# Binder notes: the exposed strand of an iron-only hydrogenase system regulator

The surface covered here is a strand at the edge of a small target protein, together with the nonpolar patch beside it. The target is the iron-only hydrogenase system regulator from Bacteroidota, possibly a single domain of it. The binder is a 92-residue miniprotein that lays one helix and one strand across this surface. Every structure and every verdict on binding below is computed, and no experiment stands behind any of them.

Target sequence: MKETRIIGLLIRDRIKEAGKLQLTLSKHAHLIKSRLGFHELSENTCSRMGFVILHLSGKPEEWQAFETEISEIGGVEMQKMSFEL

Starting binder sequence: GEELPEEVLKALEEAEKEVKEKLKELEKEDPDVSTKDFELLFNVLKQLLSKNNITYDLLVYYEVQVHEDYFPIYLIKLENGEVEVVKIEELV

Co-folded model of the target and the binder:
Amino acid sequence: MKETRIIGLLIRDRIKEAGKLQLTLSKHAHLIKSRLGFHELSENTCSRMGFVILHLSGKPEEWQAFETEISEIGGVEMQKMSFEL
Amino acid sequence: GEELPEEVLKALEEAEKEVKEKLKELEKEDPDVSTKDFELLFNVLKQLLSKNNITYDLLVYYEVQVHEDYFPIYLIKLENGEVEVVKIEELV
């Protein structure tokens, strides 16, 4: 694979959005080679943010479809990075 | 971006080293596991922490797709400059 796509997601409320996000990620599981997520260790009502970093496999056209579905999820912000390796 | 606290930086470096050592063993058994993949994502993690000025204690998880299944590999707990890396075999 010459091009690598990395998607960074900021989830404003990871508890509230978990269902929709997980369903979307599961639908495209074949496209997601790996993921690394993190959130605050101690849980409190003021900090429910989470971050997820996705390494996509597949082809650019598949990435666009996936990215479009993610962009439709409220409370999720997305940044994209591409590298040629 | 801003510099992360020294305790967080130390914990991240220790966690990265420990996970990479363990991933090298897993790579021998499974071609879908890649130490370079972890390094790429972990570097993005570090960038996100710096850009967003994230200085609190963290729970970090790393998962790979193996044979069409989603496979959690590690849970990393970073707390007050200390790191604990746990291989996730039974979270599900």

On the target, the strand runs through Lys33, Arg35, Leu36, Gly37, Phe38 and His39 to Leu41. Ile6, Phe51, Ile53 and His55 add to the surface around it. Binder residues 59 to 65 line up along this strand, with backbone hydrogen bonds from Leu59 to the target's His39, Tyr61 to Gly37, Glu63 to Arg35 and Gln65 to Lys33. The binder's second helix, from Asp37 to Asn52, covers the nonpolar patch, mainly Leu36 and Phe38. Both chains have a Phe38 and a Leu41, so the text always says which is meant.

Each step is compared with the running best, which at first is the starting design.

## Step 1: glutamine in place of Tyr56

Tyr56 sits in the binder loop between helix and strand, where its ring lies against the target's Glu40. The substitution swaps that ring for a shorter, polar side chain.

Glutamine in place of Tyr56, when compared with the running best, is predicted to produce looser binding, so Tyr56 stays. Gln56 still rests on the target's Glu40, and the binder's Ile54 and Leu58 now reach that residue too. Tyr70 also gains a side-chain hydrogen bond to the backbone of the target's Ala29. These contacts do not explain the loss.

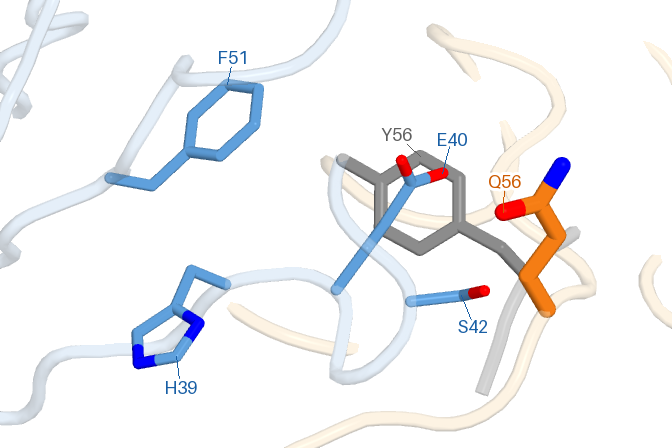
Glutamine in place of the binder's Tyr56, with the old side chain in gray, the new one in orange and the target's His39, Glu40, Ser42 and Phe51 in blue. Only one of the repeated predictions is pictured each time, with dashes for its possible hydrogen bonds; only those that persist from model to model count as bonds in the text.

## Step 2: methionine in place of Leu45

Leu45 is on the binder helix, facing the target's Leu36 and Phe38. Methionine is also nonpolar, but its chain is unbranched and more flexible.

The interface score for methionine in place of Leu45 is likely better than that of the running best, and Met45 is carried forward. It touches the same two target residues as before. The contact list therefore doesn't show where the gain comes from; a flexible chain may simply settle better against Leu36 and Phe38.

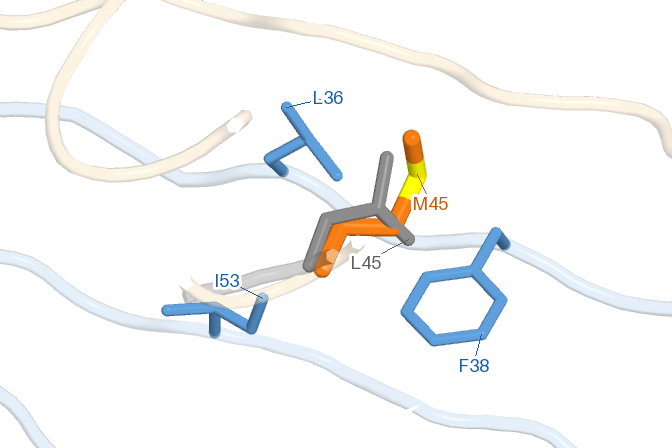
Methionine in place of the binder's Leu45, near the target's Leu36, Phe38 and Ile53.

## Step 3: histidine in place of Tyr62, isoleucine in place of Glu63, glutamine in place of Glu79

Tyr62, on the binder strand, lies over the target's Leu36. Its neighbor Glu63 pairs with Arg35 through the backbone and forms a salt bridge with it. Glu79, on the next binder strand, rests against the target's Leu41.

Versus the running best, the variant with all three substitutions is probably much the weaker binder, and none is kept. His62 only grazes Ser34, Arg35 and Leu36. Ile63 keeps the backbone pairing but not the salt bridge, and Gln79 still meets Leu41. Histidine is smaller and more polar than tyrosine, so thinner cover over Leu36 may contribute, though the three changes cannot be separated.

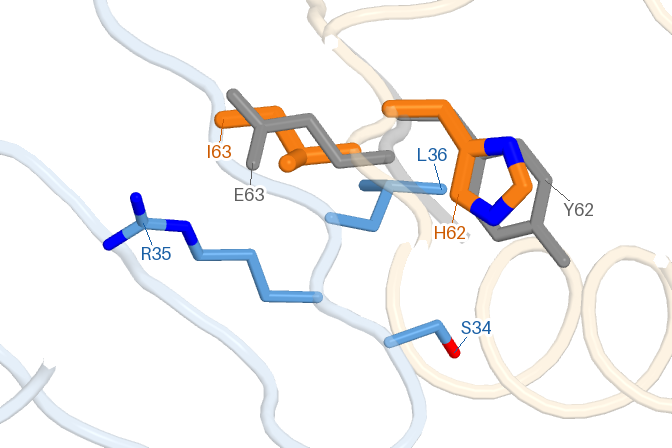
Histidine in place of Tyr62 and isoleucine in place of Glu63 on the binder, near the target's Ser34, Arg35 and Leu36.

## Step 4: lysine in place of Leu41, proline in place of Leu48, proline in place of Leu59

Leu41 of the binder helix is in the middle of the contact, against the target's Ser34, Arg35, Leu36 and His55. Leu48, further along the helix, covers Phe38 and Ile53. Leu59 starts the binder strand, pairing with His39 through the backbone and resting on it.

The short version for this trio is likely much worse binding, and the running best is unchanged. The model no longer places the binder reliably, so there are no new contacts to read. Proline lacks the backbone hydrogen that helices and paired strands use, so the two prolines probably disturb the binder's own framework, while lysine brings a charge close to Arg35.

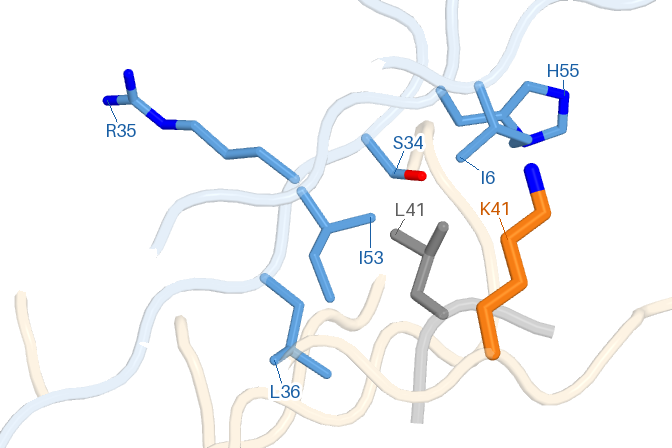
Lysine in place of the binder's Leu41, laid onto the earlier design's pose, near the target's Ile6, Ser34, Arg35, Leu36, Ile53 and His55.

## Step 5: valine in place of Ile54, lysine in place of Tyr56, isoleucine in place of Leu58

These three positions follow the binder's loop into its strand. Ile54 covers the target's Phe51, Tyr56 lies on Glu40, and Leu58 has only light contact with the stretch from Phe38 to Leu41.

It is through these three substitutions that the binder is modified, and its predicted affinity for the target falls; none is carried forward. Val54 now meets Glu40 instead of Phe51, Lys56 stays beside Glu40, and Ile58 settles more firmly on His39 and Glu40. Leu59 gains contact with the target's Leu41 while Glu79 loses it. Valine is smaller than isoleucine, so poorer cover of Phe51 is one possible reason among several.

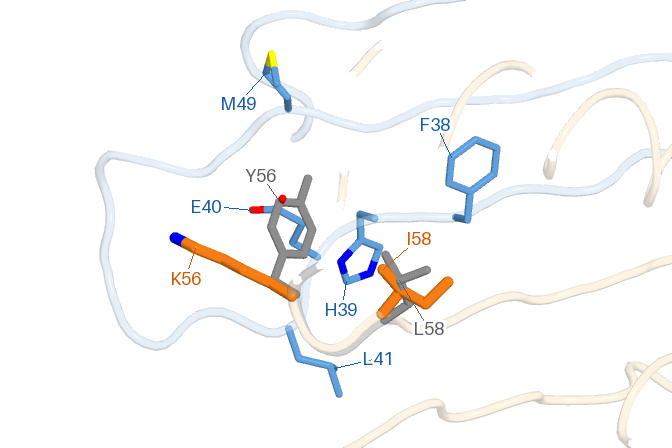
Isoleucine in place of Leu58 and lysine in place of Tyr56 on the binder, near the target's Phe38, His39, Glu40, Leu41 and Met49.

## Step 6: tryptophan in place of Leu41, arginine in place of Tyr56, asparagine in place of Tyr62

The binder's Leu41 again faces Ser34, Arg35, Leu36 and His55. Tyr56 lies on the target's Glu40, and Tyr62 covers Leu36.

These three substitutions, when compared with the running best, are predicted to produce much looser binding, and the running best stands. The modelled placement is too uncertain to give contacts. Tryptophan is far bulkier than leucine and may not fit in the middle of the contact; the effects of the other two changes remain mixed in with it.

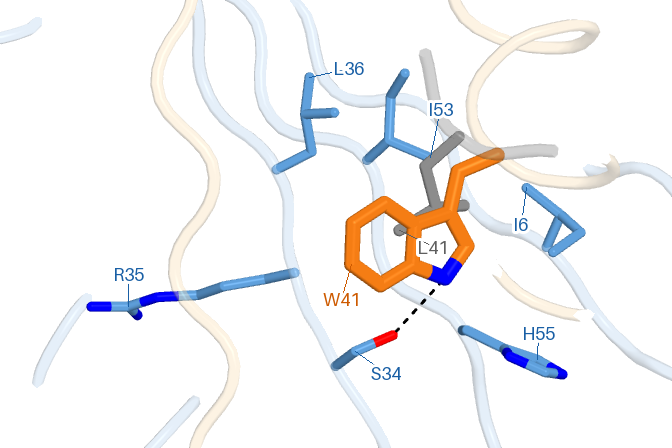
Tryptophan in place of the binder's Leu41, near the target's Ile6, Ser34, Arg35, Leu36, Ile53 and His55.

## Step 7: arginine in place of Glu63

Glu63 sits midway along the binder strand. It pairs with the target's Arg35 through the backbone, lies against it and forms a salt bridge with it. Arginine reverses the charge.

The interface score for arginine in place of Glu63 is likely about equal to that of the running best, so Glu63 is retained. Arg63 keeps the backbone pairing and the side-chain contact, but now sets like charge near like, and Tyr70 loses its contact with the target's Ile32. The surviving backbone pairing may be what cushions the lost salt bridge.

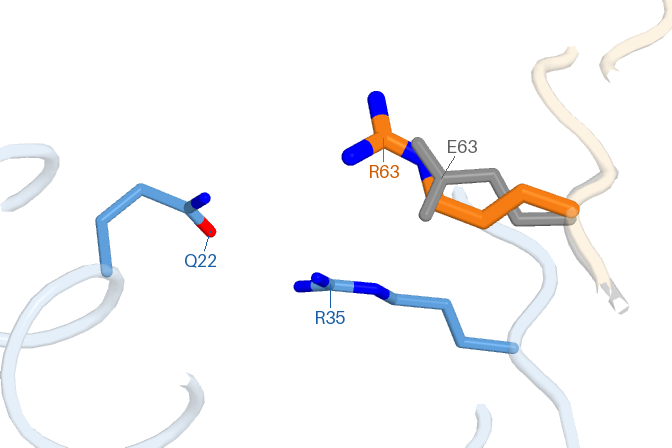
Arginine in place of the binder's Glu63, near the target's Gln22 and Arg35.

## Step 8: valine in place of Ile54, methionine in place of Leu58, tyrosine in place of Glu79

Ile54 covers the target's Phe51 from the loop, Leu58 lightly meets the end of the target strand, and Glu79 rests on Leu41.

Versus the running best, the variant with these three substitutions is probably the weaker binder, and it is set aside. Val54 reaches both Glu40 and Phe51, Met58 still makes only light contact, and Tyr79 stays on Leu41. The backbone of Thr55 gains a hydrogen bond to Glu40, while Tyr56 loses its contact with Glu40 and Asp57 its contact with Leu41. With gains and losses mixed, the contacts do not settle the cause.

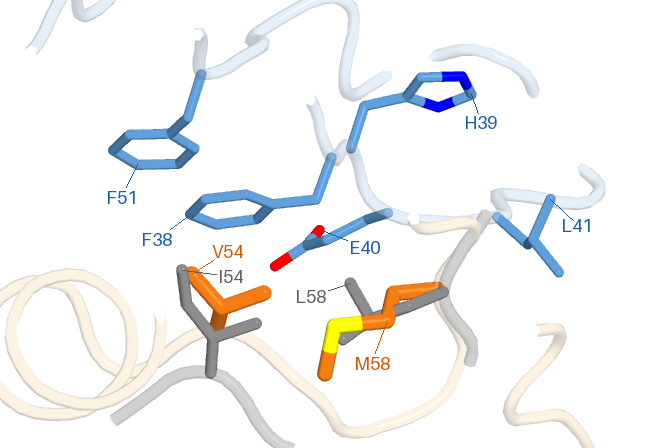
Methionine in place of Leu58 and valine in place of Ile54 on the binder, near the target's Phe38, His39, Glu40, Leu41 and Phe51.

## Step 9: isoleucine in place of Val44, Leu48 and Val60

Val44 and Leu48 are on the binder helix: the first rests on the target's Ile53, the second on Phe38 and Ile53. Val60, on the binder strand, covers Leu36 and Phe38. All three substitutions keep a nonpolar side chain.

The short version for the three isoleucines is likely better binding, and all three are carried forward. Ile44 stays on Ile53, and Ile60 stays on Leu36 and Phe38. Ile48 keeps Phe38 but trades Ile53 for Phe51. Isoleucine is larger than valine, so fuller nonpolar cover at 44 and 60 may help, though no single change can claim the gain.

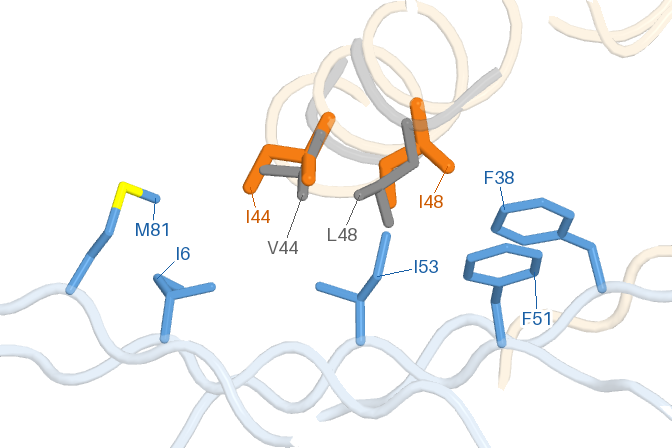
Isoleucine in place of Leu48 and Val44 on the binder, near the target's Ile6, Phe38, Phe51, Ile53 and Met81.

## Step 10: tryptophan in place of Met45

Met45, part of the running best, lies on the target's Leu36 and Phe38. Tryptophan offers a large, rigid aromatic side chain in the same place.

It is through tryptophan in place of Met45 that the binder is modified, and its predicted affinity for the target falls sharply; Met45 stays. Trp45 still meets both target residues, and the side chain of Tyr70 gains a hydrogen bond to the backbone of Ile32, but the binder's Phe38 loses its contact with the target's Leu36. The likely problem is bulk: the wide ring system probably fits poorly between helix and target.

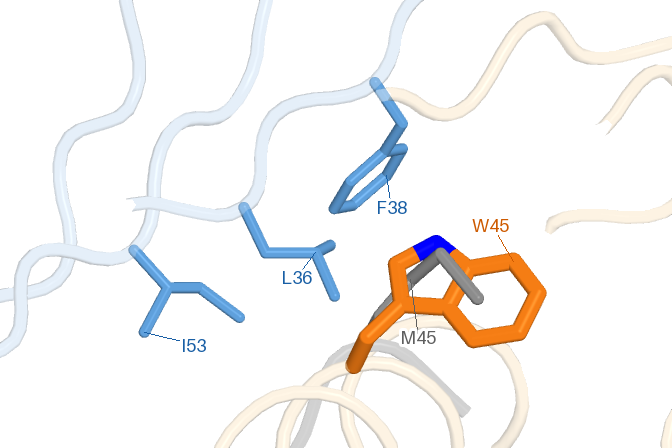
Tryptophan in place of the binder's Met45, near the target's Leu36, Phe38 and Ile53.

## Step 11: methionine in place of Leu49, phenylalanine in place of Asn52, glutamate in place of Tyr61

Leu49, late in the binder helix, rests on the target's Phe38, and nearby Asn52 has no lasting contact. Tyr61, on the strand, pairs with Gly37 through the backbone while its side chain lies against Arg35 and Gly37.

These three substitutions, when compared with the running best, are predicted to produce roughly equivalent binding, and they are not adopted. Met49 stays on Phe38, and Phe52 finds the target's Leu10 and Phe51. Glu61 keeps only its backbone pairing, and the binder's Phe38 no longer meets Leu36. The preserved pairing at 61 may limit the cost of losing the tyrosine ring.

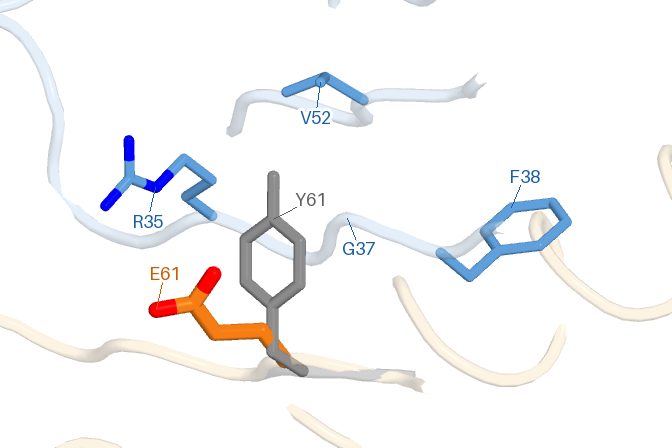
Glutamate in place of the binder's Tyr61, near the target's Arg35, Gly37, Phe38 and Val52.

## Step 12: isoleucine in place of Leu40, glycine in place of Tyr56, glutamate in place of Tyr61

Leu40, on the binder helix, only brushes the target's Ile6. Tyr56 lies on Glu40, and Tyr61 pairs with Gly37 and covers Arg35.

The interface score for this combination is likely about equal to that of the running best, which remains in place. Ile40 is as lightly engaged as Leu40 was, Gly56 hardly meets Glu40, and Glu61 keeps its backbone pairing alone. Asp37 exchanges its hydrogen bonds to Ser34 and His55 for a salt bridge with Lys33 and contact with His55. The binder's Leu41 reaches Ile6, while its Phe38 leaves Leu36. The new salt bridge may offset some of what is lost.

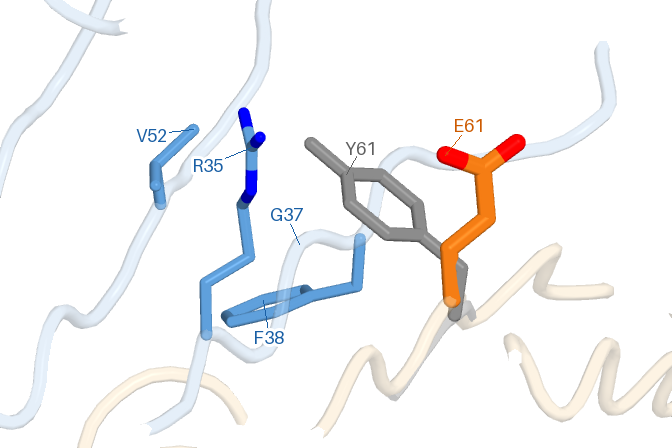
Glutamate in place of the binder's Tyr61 in this combination, near the target's Arg35, Gly37, Phe38 and Val52.

## Step 13: phenylalanine in place of Leu49, arginine in place of Leu58, glutamate in place of Leu59

Leu49 rests on the target's Phe38. Leu58 lightly meets the stretch from Phe38 to Leu41, and Leu59 pairs with His39 and lies against it.

Versus the running best, the variant with these substitutions is probably much the weaker binder, and it goes no further. Its modelled position is not dependable, so its contacts cannot be compared. Two neighboring nonpolar residues become charged, which probably suits the start of this strand badly, but the phenylalanine may also play a part.

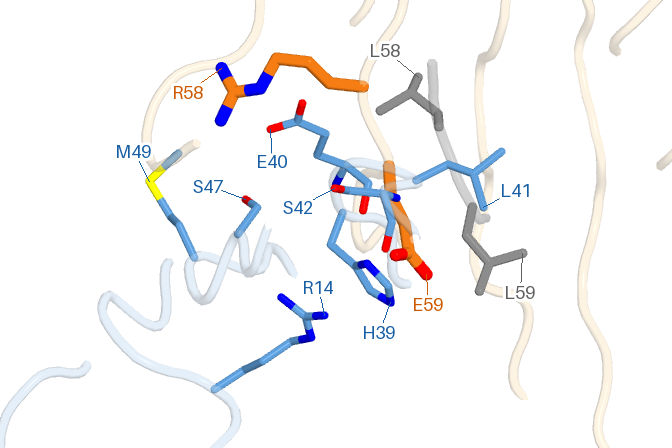
Glutamate in place of Leu59 and arginine in place of Leu58 on the binder, laid onto the earlier design's pose, near the target's Arg14, His39, Glu40, Leu41, Ser42, Ser47 and Met49.

## Step 14: valine in place of Tyr61, glutamine in place of Tyr62, tyrosine in place of Gln65

Tyr61 pairs with Gly37 and covers Arg35, and Tyr62 lies on the target's Ser34 and Leu36. Gln65, just past the strand, pairs with Lys33 through the backbone and rests on it.

The short version for this trio is likely much worse binding, and the running best is kept. Both backbone pairings survive, and Tyr65 gains Ala29 and His30. Ile44 reaches Ile6, and Tyr70 meets Ala29 and hydrogen-bonds through its side chain to the backbone of Ile32. Gln62, however, only skims Arg35 and Leu36. A polar side chain in place of an aromatic one over Leu36 is a plausible part of the loss.

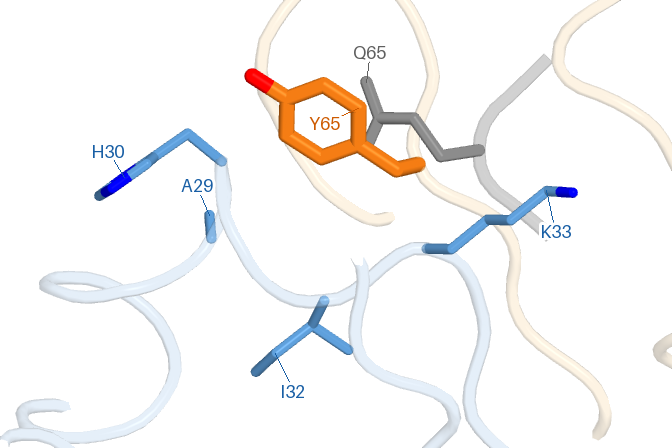
Tyrosine in place of the binder's Gln65, near the target's Ala29, His30, Ile32 and Lys33.

## Step 15: glycine in place of Tyr56

Here the loop position is changed alone. Tyr56 lies on the target's Glu40, and glycine removes the side chain altogether.

It is through glycine in place of Tyr56 that the binder is modified, and its predicted affinity for the target roughly holds steady; Tyr56 remains. Gly56 just touches Glu40, while Ile54 and Leu58 move onto it. Gln65 loses its side-chain contact with Lys33, and Glu79 its contact with Leu41. The contacts do not show why glycine is tolerated when glutamine, tried in an earlier version of the binder, is not.

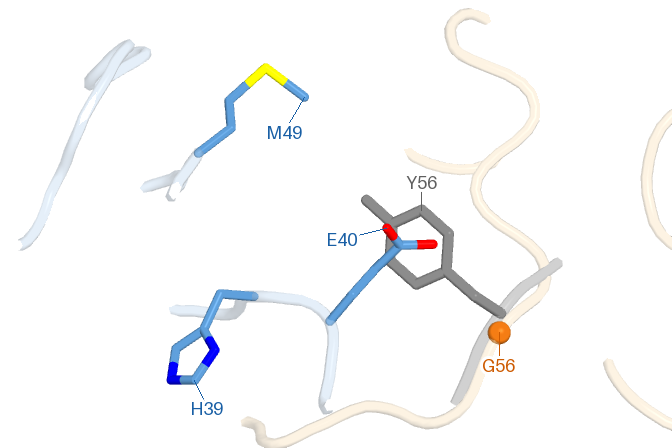
Glycine in place of the binder's Tyr56, near the target's His39, Glu40 and Met49.

## Step 16: glutamate in place of Phe38, glutamate in place of Ile48, threonine in place of Ile60

All three binder residues face the nonpolar patch. Phe38 covers the target's Leu36, Ile48 lies on Phe38 and Phe51, and Ile60 lies on Leu36 and Phe38.

These three substitutions, when compared with the running best, are predicted to produce much looser binding, and none is retained. No trustworthy placement emerges. Two negative charges and a smaller, more polar residue probably cannot replace nonpolar cover here.

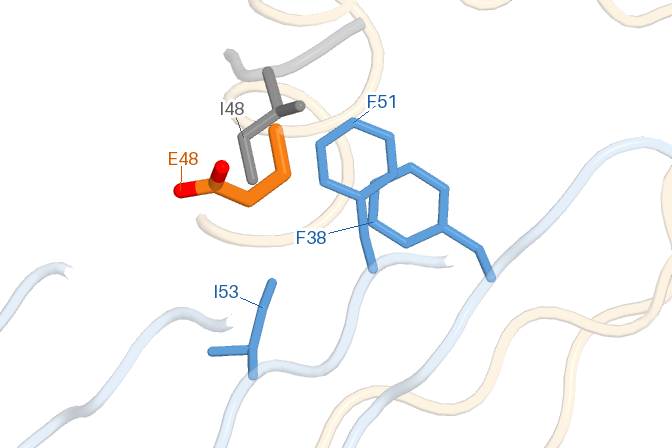
Glutamate in place of the binder's Ile48, laid onto the earlier design's pose, near the target's Phe38, Phe51 and Ile53.

## Step 17: glutamate in place of Asp37, glycine in place of Tyr56, glutamate in place of Tyr61

Asp37, near the start of the binder helix, hydrogen-bonds to the target's Ser34 and His55. Tyr56 lies on Glu40, and Tyr61 pairs with Gly37 and covers Arg35.

The interface score for this combination is likely about equal to that of the running best, which does not change. Glu37 forms a salt bridge with Lys33 and rests on His55. Gly56 has little contact, and Glu61 keeps the backbone pairing. Asp32 gains a backbone hydrogen bond to Lys33, Leu41 reaches Ile6, and Ile54 reaches Glu40. The binder's Phe38 loses Leu36, and Glu79 loses Leu41. An acid at 37 can evidently be modelled with either set of polar partners, which may help keep the balance.

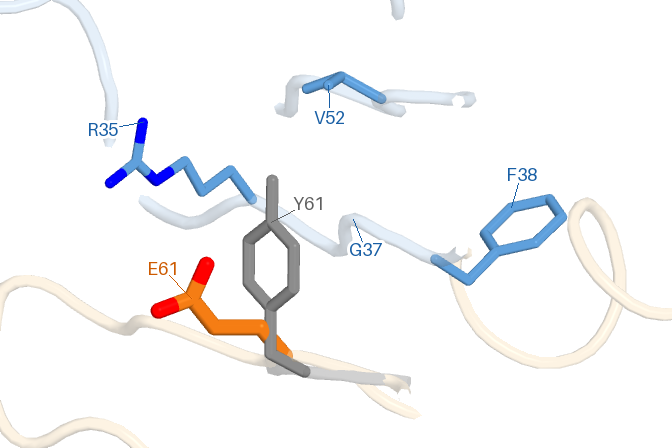
Glutamate in place of the binder's Tyr61, alongside the other two substitutions, near the target's Arg35, Gly37, Phe38 and Val52.

## Step 18: leucine in place of Met45, histidine in place of Tyr56, asparagine in place of Leu78

Met45 lies on the target's Leu36 and Phe38, and Tyr56 on Glu40. Leu78, on the binder's second strand, lightly meets Leu41.

Versus the running best, the variant with these substitutions is probably much the weaker binder, and all three are dropped. Leu45 covers the same residues as Met45, but His56 and Asn78 have no lasting contact. Ile60 loses Leu36, while the side chain of Tyr70 gains a hydrogen bond to the backbone of Ile32. Putting polar asparagine where leucine was may contribute, but nothing here isolates it.

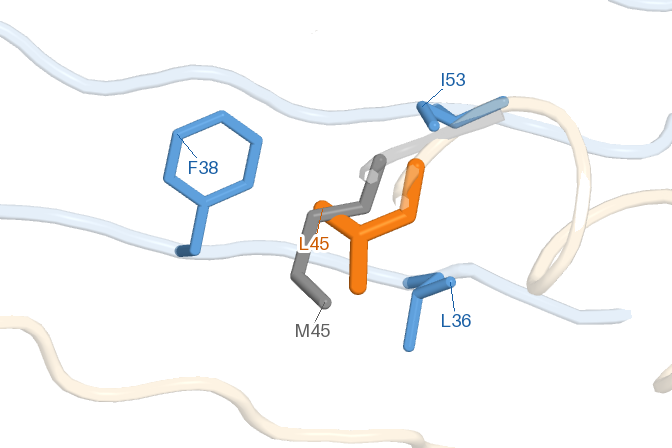
Leucine in place of the binder's Met45, near the target's Leu36, Phe38 and Ile53.

## Step 19: alanine in place of Leu59

Leu59 opens the binder strand, pairing with the target's His39 through the backbone and resting its side chain there. Alanine trims that side chain to a single methyl group.

The short version for alanine in place of Leu59 is likely little or no change, and Leu59 stays. Ala59 keeps the pairing with His39 and now touches Leu41. The binder's Phe38 loses Leu36, and Tyr61 loses its side-chain contact with Gly37. The intact backbone pairing probably matters more here than the size of the side chain.

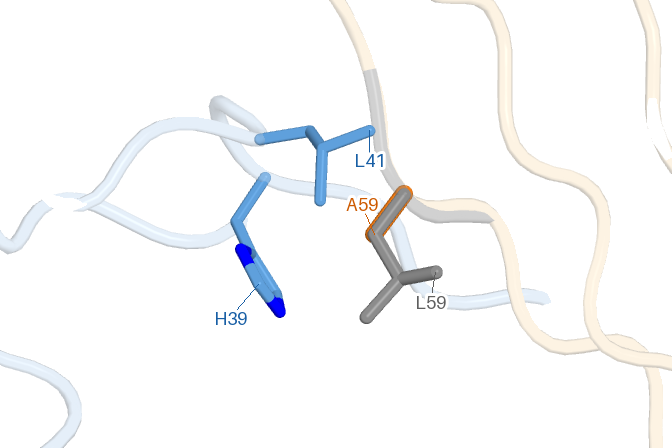
Alanine in place of the binder's Leu59, near the target's His39 and Leu41.

## The overall best

The best design is the one reached at Step 9. It differs from the start by Ile44, Met45, Ile48 and Ile60, and is predicted to bind better than the starting design.

Final binder sequence: GEELPEEVLKALEEAEKEVKEKLKELEKEDPDVSTKDFELLFNIMKQILSKNNITYDLLIYYEVQVHEDYFPIYLIKLENGEVEVVKIEELV

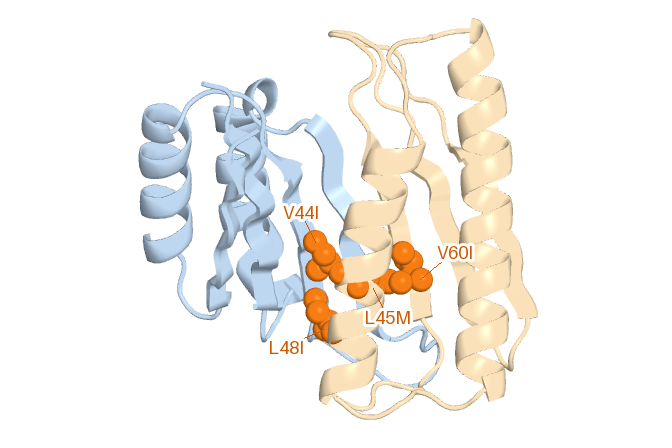
The whole final complex, with the target in pale blue, the binder in pale orange and the side chains that differ from the start as orange spheres.

## What this target wants from a binder

The predictions favor a nonpolar helix face over the target's Leu36, Phe38, Phe51 and Ile53. Position 45 gives the clearest lesson: methionine is preferred to leucine, and tryptophan is strongly disfavored although it touches the same residues. Isoleucine at 44, 48 and 60 is favored as a set, with the share of each unknown. Charge at 38 and 48, or a large ring or a charge at 41, appears only in combinations that fare much worse, so avoiding them is sensible but not proven position by position.

Along the strand, the backbone pairing with the target's Lys33, Arg35, Gly37 and His39 is worth protecting. Where it is kept, side chains seem to have some freedom: arginine at 63 and alanine at 59 each change little when tried alone, and glutamate at 61 appears only in combinations that hold level. Pairing alone is not enough, though. Tyr62 is best left as an aromatic cover for Leu36, since histidine, asparagine and glutamine there all occur in much weaker combinations.

At the edges, an acid at 37 suits the polar and basic group formed by Ser34, Lys33 and His55. Position 56 is harder to read: glycine is tolerated, glutamine is not, and the two were tried in different versions of the binder. The broader caution is that new contacts do not guarantee a better prediction. Fit, polarity and an undisturbed backbone seem to matter at least as much.